# Side-chain replacements in a nanobody against a RelE/ParE family toxin

The target, a type II toxin-antitoxin system RelE/ParE family toxin from Inquilinus: MPPAQQNLAEIVGYIATDNSVAVAYEVHGEITGQVDHLRDNPYLGRLGRIRGTRELVINRTPYIAAYRIVGDVVQVIRVQHGAQRWPRRF

The starting binder, a 117-residue nanobody (VHH): QVQLQESGGGLVQPGGSLRLSCAASGSIKYGMDAGWYRQAPGKQRELVAAILWVWLTLYADSVKGRFTISRDNAKNTVYLQMNSLKPEDTAVYYCTARVGSVTRTYWGQGTQVTVSS

This is the structural model for those sequences.
């Protein structure tokens, strides 16, 4: 997840400060675990707001993972709170 | 599939140090999350430290500056270095791991740490 790694680290840091390290650890696990399911189920997410992408809603969290499918590889682009403003392009 | 074995617990005087180890077998690999929880008698289990990927570390406020989590991927082992130990650190310490595409959290059996004069 190199393209999204900094993005997820920022989310984890925010939650650890705003809530608790325990919640940050749990949310990280939900995001990474659910995103990892895309390896075997790349079309699980819906068509994304940005052309050429898909979005996986991360259950039990307010976060959405934006990703694309390149050949047989799933490339996670960004993890973002669903209420946050989305860019026009990645 | 994954077995976690803690070691390194024991009795230590206040101000002392211990190093806990958590050896994993099976499919624990680079990039997996690992953590240490503890549970004192009559208290809820609490997260003490976690290491996410190879670099992102989290610590409970009560242990910051005293405890250090680290990993040795070649040995498939996670460590908790505990310095400046206090009686309130007395607890059973459990290591945890998350594996691959599974959202399952694996737990060790626990190792007792007792800080007492």

The site is mostly helical and centres on target Y25, which meets the nanobody's framework and all three CDR loops. CDR2 covers a nonpolar patch at target A9, V12 and V21, while CDR3 runs past target G29 and G33 to target D36 and H37. The structures and outcomes here are all computed predictions, plausible but unmeasured.

Numbering is sequential along each chain, not an antibody scheme, and residues belong to the nanobody unless marked as the target's. Each variant is built on and compared with the template, the best design so far.

## D33→L

D33 in CDR1 hydrogen-bonds to target H28. Does D33→L compromise recognition of the target?

Result: Yes, predicted recognition is severely compromised, and the template stays. No reliable bound arrangement emerges. Leucine is similar in size but cannot make the side-chain hydrogen bond, which may be what this spot needs.

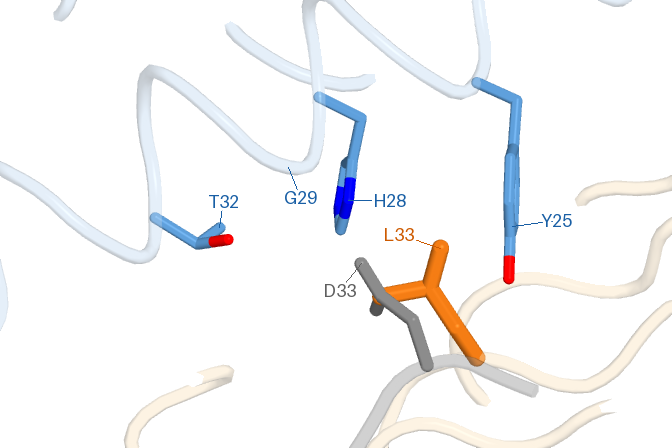
D33→L, with the old side chain in gray, the new one in orange, and target Y25, H28, G29 and T32 in blue. The close-ups each come from a single predicted structure, whose polar contacts are dashed; the text counts only contacts that most of the models share.

## V102→S

V102 in CDR3 only grazes target D36. Is predicted binding lower or higher after V102→S?

Result: Neither; it is essentially the same, so valine stays. Serine finds no lasting contact, while D33 settles against target H28. The side chain at 102 probably contributes little.

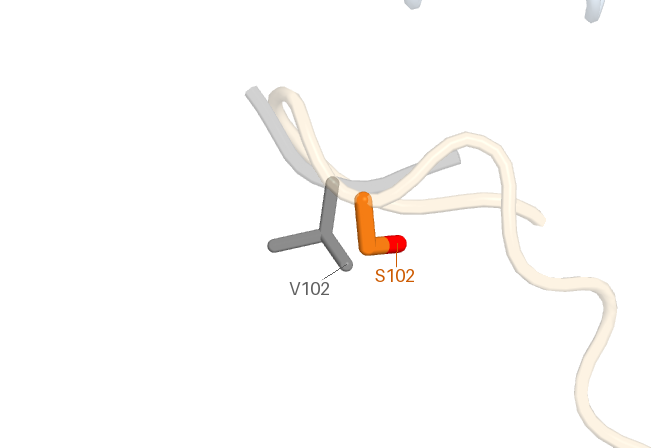
V102→S, with no target residue near enough to be drawn.

## M32→R/V54→G

Neither M32 in CDR1 nor V54 in CDR2 touches the target consistently. If the M32→R/V54→G variant were made, would it lose grip?

Result: No, its grip is predicted to tighten, and it becomes the template. R32 lies against target T32 and hydrogen-bonds to its side chain and backbone; G54 has no stable contact. W53 gains target A9 as W55 loses it, and L56 leaves target V12. Arginine's long polar reach may help, but neither replacement is tested alone.

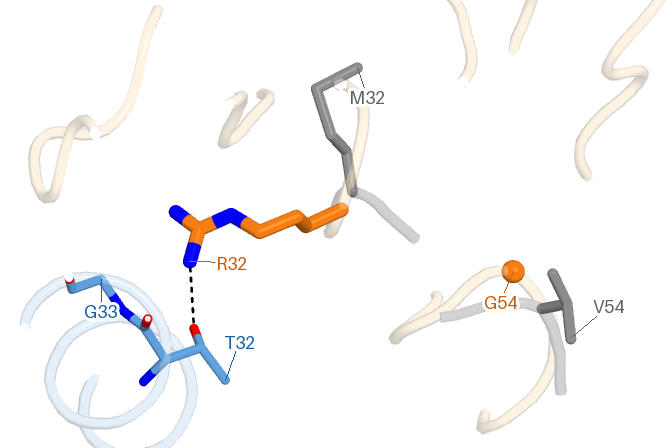
M32→R/V54→G, with target T32 and G33.

## R98→F/S101→G

In CDR3, R98 rests on target Y25 and G29 and hydrogen-bonds to that tyrosine's backbone. S101 touches target D36, and its backbone bonds to target D36 and H37. Does R98→F/S101→G compromise recognition?

Result: Yes, modelled recognition is compromised, and the pair is dropped. F98 keeps only target G29, and G101 only the backbone bond to target D36. Thinner CDR3 contact may be responsible, though the blame cannot be divided.

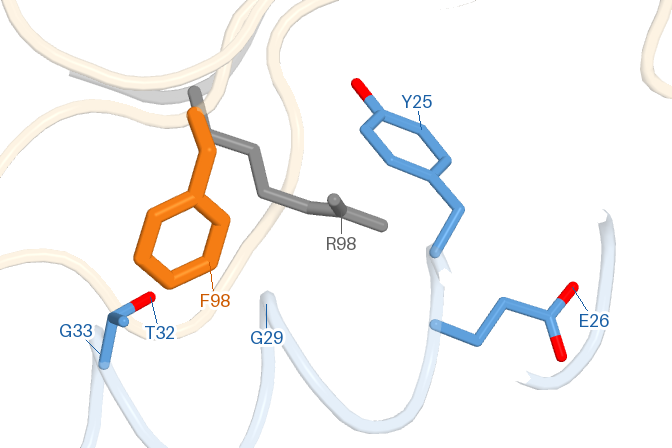
R98→F, with target Y25, E26, G29, T32 and G33.

## T96→S

T96 in CDR3 hydrogen-bonds to target Y25. Is binding expected to be lower or higher after T96→S?

Result: Neither; the prediction hardly moves, and threonine remains. S96 only brushes target Y25, but D33 gains a hydrogen bond to it and leans on target H28, perhaps compensating.

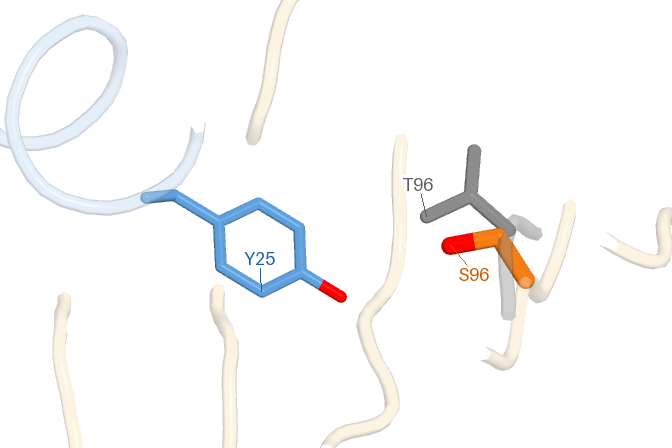
T96→S, with target Y25.

## W53→S

W53 in CDR2 lies across target Q5, L8, A9 and H28. Would the W53→S variant lose grip?

Result: No, its modelled grip tightens, making it the new template. S53 hydrogen-bonds to target H28. W55 regains target A9 and L56 regains target V12, although L58 leaves target Y25. A small hydroxyl side chain seems to suit the histidine while giving neighbouring residues room to settle.

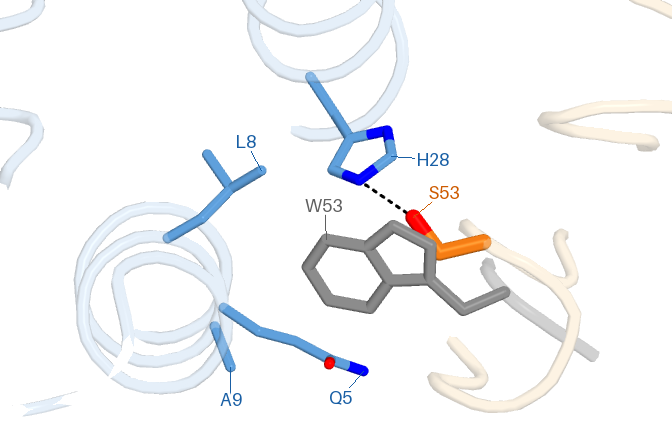
W53→S, with target Q5, L8, A9 and H28.

## R98→D

R98 spans target Y25 and G29, bonding to the tyrosine's backbone. Does R98→D compromise recognition?

Result: Yes, computed recognition suffers, and the template is unchanged. D98 holds no steady contact, and S101 loses its backbone bond to target D36. Aspartate is probably too short to cover this surface, and its charge may sit poorly near target E26.

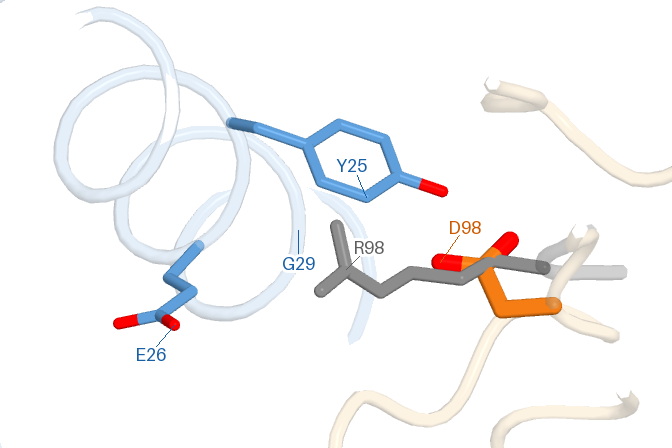
R98→D, with target Y25, E26 and G29.

## A34→G

A34 in CDR1 has only glancing contact with target Y25. Is predicted binding lower or higher after A34→G?

Result: Neither; it is about the same, and alanine is kept. Glycine has the same faint contact, suggesting that the methyl group adds little to the interface.

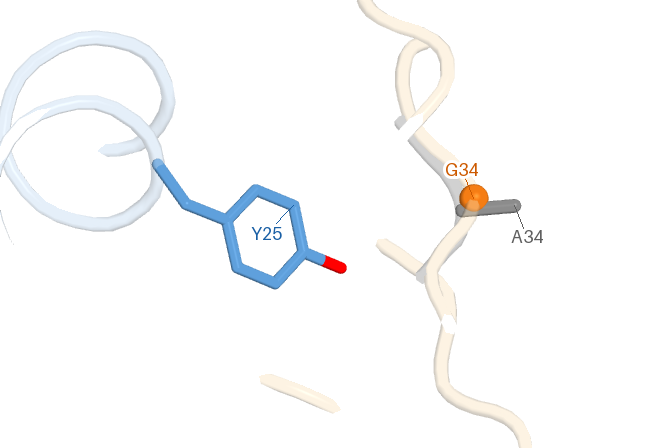
A34→G, with target Y25.

## A50→R/W55→Y

In CDR2, A50 sits against target Y25 and W55 against target A9. If the A50→R/W55→Y variant were made, would it lose grip?

Result: Yes, its grip is predicted to loosen greatly, and neither replacement is kept. The nanobody cannot be placed with confidence, so no contacts explain the loss. A long, charged arginine might crowd target Y25, but the smaller ring at 55 could also matter.

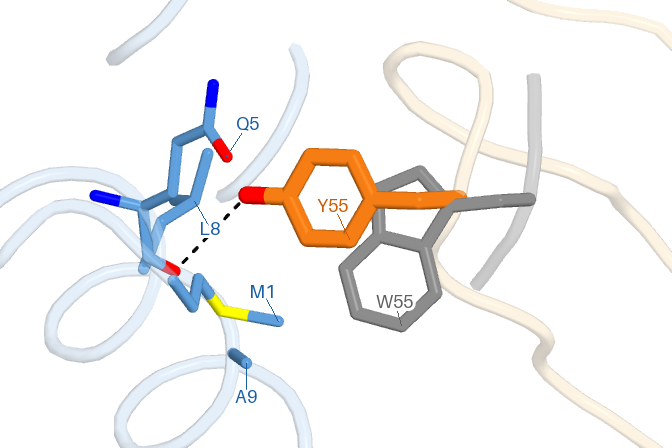
W55→Y, with target M1, Q5, L8 and A9.

## L52→T

L52 in CDR2 nestles among target V12, Y25 and H28. Does L52→T compromise recognition?

Result: Yes, predicted recognition weakens, so leucine stays. T52 reaches only target H28. Hydrogen bonds from D33 to target H28 and from T96 to target Y25 disappear, and L47 leaves target A22. D33 now bonds to target Y25, L58 touches that ring, and R32 meets target G33. These shifts apparently cannot make up for leucine's nonpolar bulk.

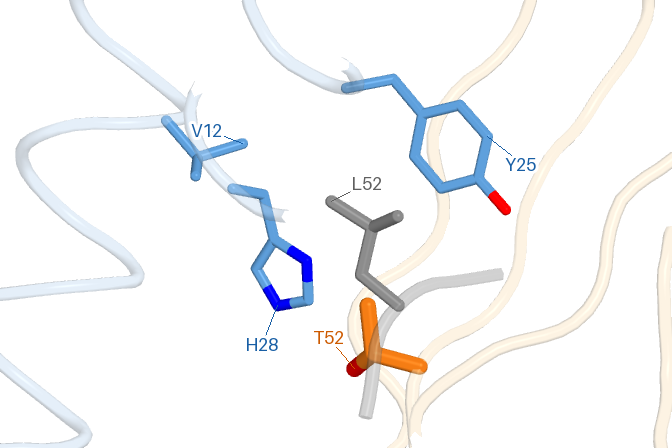
L52→T, with target V12, Y25 and H28.

## D33→Y/S101→T

D33 hydrogen-bonds to target H28, while S101 lies against target D36 and H37, its backbone bonding to the aspartate. Is binding lower or higher after D33→Y/S101→T?

Result: Much lower in the prediction, and the template stands. There is no trustworthy bound structure to inspect. Given the outcome of D33→L, losing the small polar aspartate is the likelier cause, though T101 may contribute.

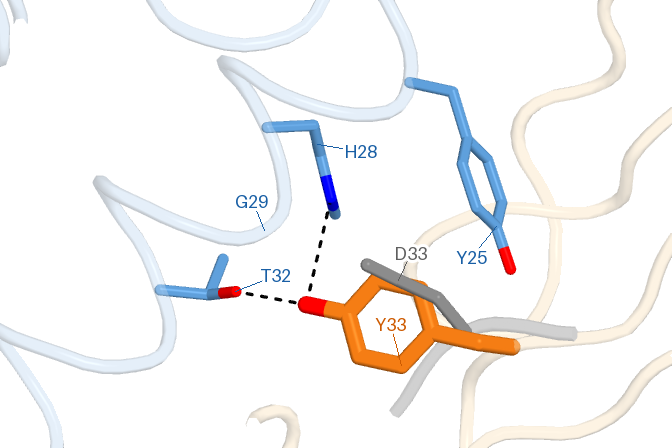
D33→Y, with target Y25, H28, G29 and T32.

## A34→W/T96→F

A34 skims target Y25, and T96 hydrogen-bonds to it. Would the A34→W/T96→F variant lose grip?

Result: Yes, its computed grip loosens, and it is set aside. F96 presses against target Y25 without the hydrogen bond, and W34 finds no lasting partner. L58 gains target Y25, but Y37 loses it, L47 leaves target A22, and D33 loses its bond to target H28. The added bulk probably disturbs the centre of the interface.

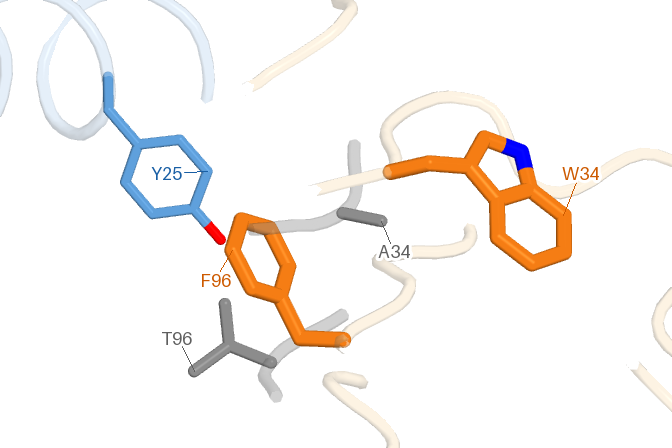
A34→W/T96→F, with target Y25.

## R32→K

R32 lies along target T32 and hydrogen-bonds to it. Does R32→K compromise recognition?

Result: No, predicted recognition is essentially unaffected, and arginine remains. K32 instead forms a salt bridge with target D36, while S101 loses its backbone bond to that residue. The gain and the losses appear to cancel.

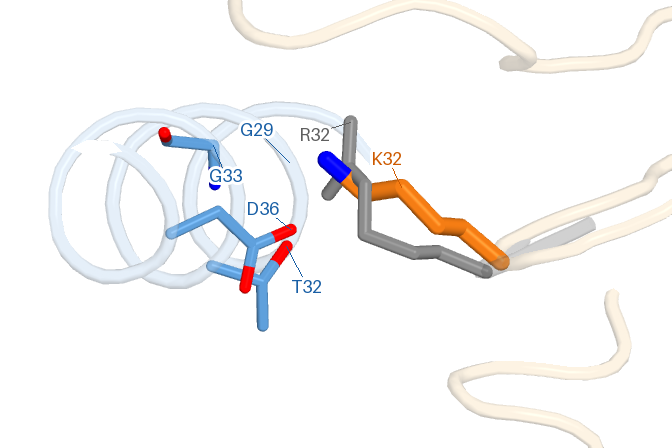
R32→K, with target G29, T32, G33 and D36.

## L58→F/T96→S

L58 in CDR2 touches target V12, V21 and A24, and T96 bonds to target Y25. Is modelled binding lower or higher after L58→F/T96→S?

Result: Lower, so the pair is not carried forward. F58 trades target A24 for target G13 and A16, and S96 keeps the hydrogen bond. R98 gains a salt bridge with target E26, but R32 nears the like charge of target R39, L56 leaves target V12, and S101 loses its bond to target D36. Since T96→S alone is neutral on an earlier template, the bulkier F58 is the likelier cause.

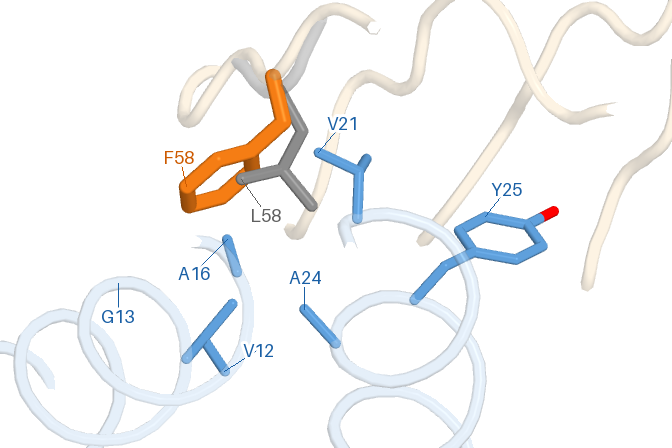
L58→F, with target V12, G13, A16, V21, A24 and Y25.

## R98→Y/S101→G

R98 covers target Y25 and G29, and S101 meets target D36 and H37. If the R98→Y/S101→G variant were made, would it lose grip?

Result: No, its expected grip stays about the same, and the template is retained. Y98 rests on target G29, G101 keeps the backbone bond to target D36, and T103 gains target Q34. R98→F/S101→G makes similar contacts yet falls behind its own, earlier template; the contacts do not clearly explain the difference.

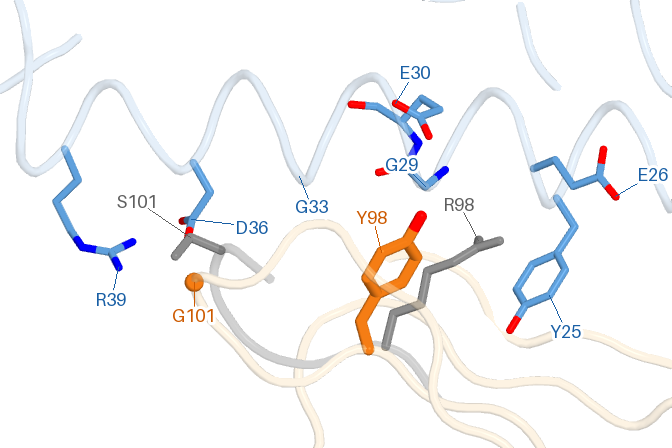
R98→Y/S101→G, with target Y25, E26, G29, E30, G33, D36 and R39.

## R98→Y/T105→L

R98 contacts target Y25 and G29, whereas T105, also in CDR3, has no regular partner on the target. Does R98→Y/T105→L compromise recognition?

Result: No, predicted recognition improves, and this variant becomes the template. Y98 lacks arginine's hydrogen bond but covers target Y25 and G29, and L105 also meets target Y25. Fuller nonpolar enclosure of that ring is a plausible reason, with the credit belonging to the pair.

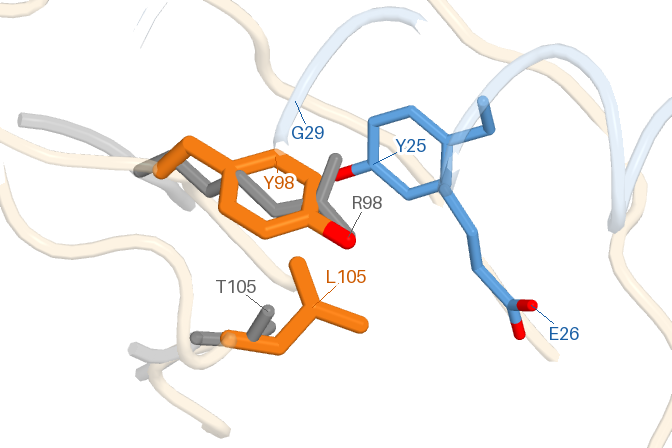
R98→Y/T105→L, with target Y25, E26 and G29.

## A34→G with Y98 and L105 in place

A34 still only grazes target Y25. Is predicted binding lower or higher after A34→G on this template?

Result: Neither; it is essentially the same, and alanine stays. G34 is just as marginal a contact, so the methyl group again seems dispensable.

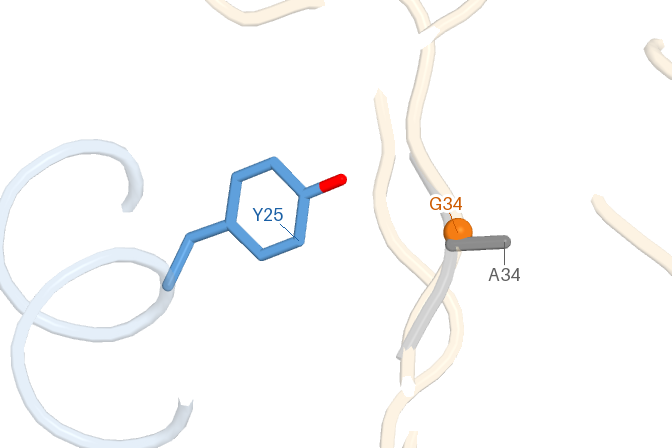
A34→G, with target Y25.

## G35→S/G100→D

G35 in CDR1 hydrogen-bonds through its backbone to target Y25, and G100 in CDR3 lightly brushes target G33 and D36. Would the G35→S/G100→D variant lose grip?

Result: Yes, its modelled grip loosens sharply, and both glycines are kept. S35 touches and hydrogen-bonds to target Y25, while D100 has no stable contact. R32 loses its bond to the backbone of target G29, L47 leaves target A22, and L52 leaves target V12. Serine may wedge the surfaces apart, or aspartate may be repelled by target D36; this variant cannot separate the two.

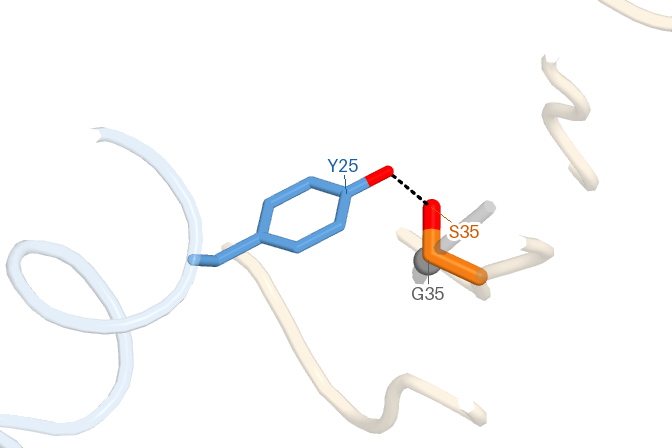
G35→S, with target Y25.

## A97→V

A97 in CDR3 scarcely reaches target Y25. Does A97→V compromise recognition?

Result: No, computed recognition is about the same, and the template keeps alanine. Valine's contact is equally faint, so its extra bulk probably lies outside the interface.

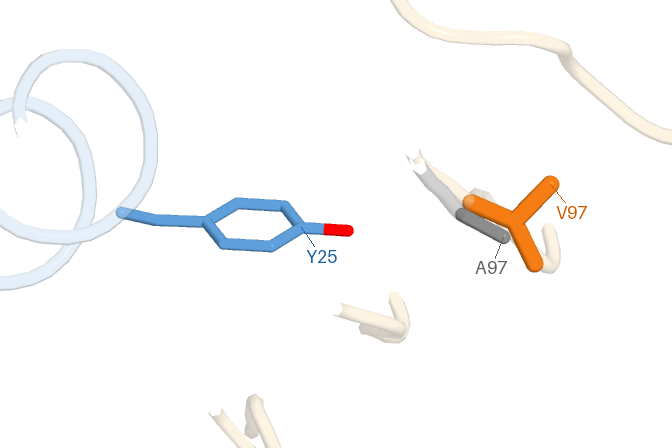
A97→V, with target Y25.

## The final design

The best design overall is: QVQLQESGGGLVQPGGSLRLSCAASGSIKYGRDAGWYRQAPGKQRELVAAILSGWLTLYADSVKGRFTISRDNAKNTVYLQMNSLKPEDTAVYYCTAYVGSVTRLYWGQGTQVTVSS

It carries M32→R/W53→S/V54→G/R98→Y/T105→L and is predicted to be a far better binder than the starting nanobody, with moderate confidence in the modelled interface.

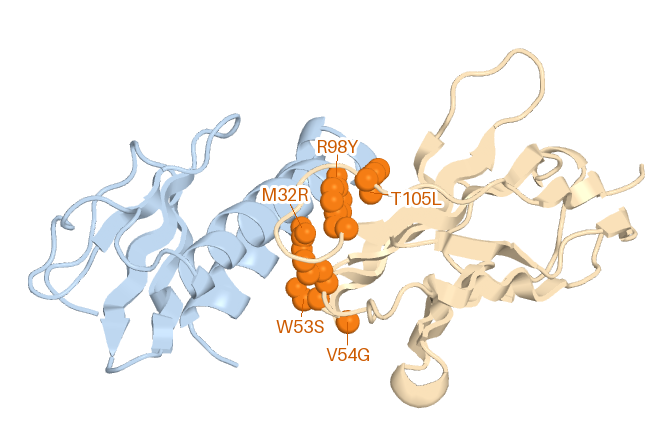
The whole final complex, with the target in pale blue, the nanobody in pale orange, and side chains that differ from the start as orange spheres.

## What does this target want from a binder?

The predictions favor a close-fitting pocket around target Y25. Framework Y37 and L47 line it together with A50, L52, Y98 and L105, while T96 and the G35 backbone supply hydrogen bonds. Serine is tolerated at 96, as are glycine at 34 and valine at 97.

Beside target H28, they favor small polar partners, D33 and S53. The nonpolar patch at target A9, V12 and V21 suits W55, L56 and L58. Farther along the site, a long basic side chain at 32 reaches target T32 or D36, and the backbone at 101 bonds to target D36.

The predictions argue against leucine at 33, a shorter polar residue at 52 and aspartate at 98. Less certainly, because the evidence comes from paired replacements, they also discourage added bulk at 33, 35, 50, 58 and 96, and an acid at 100. A new contact is worth little if it displaces those already holding target V12, Y25 and H28.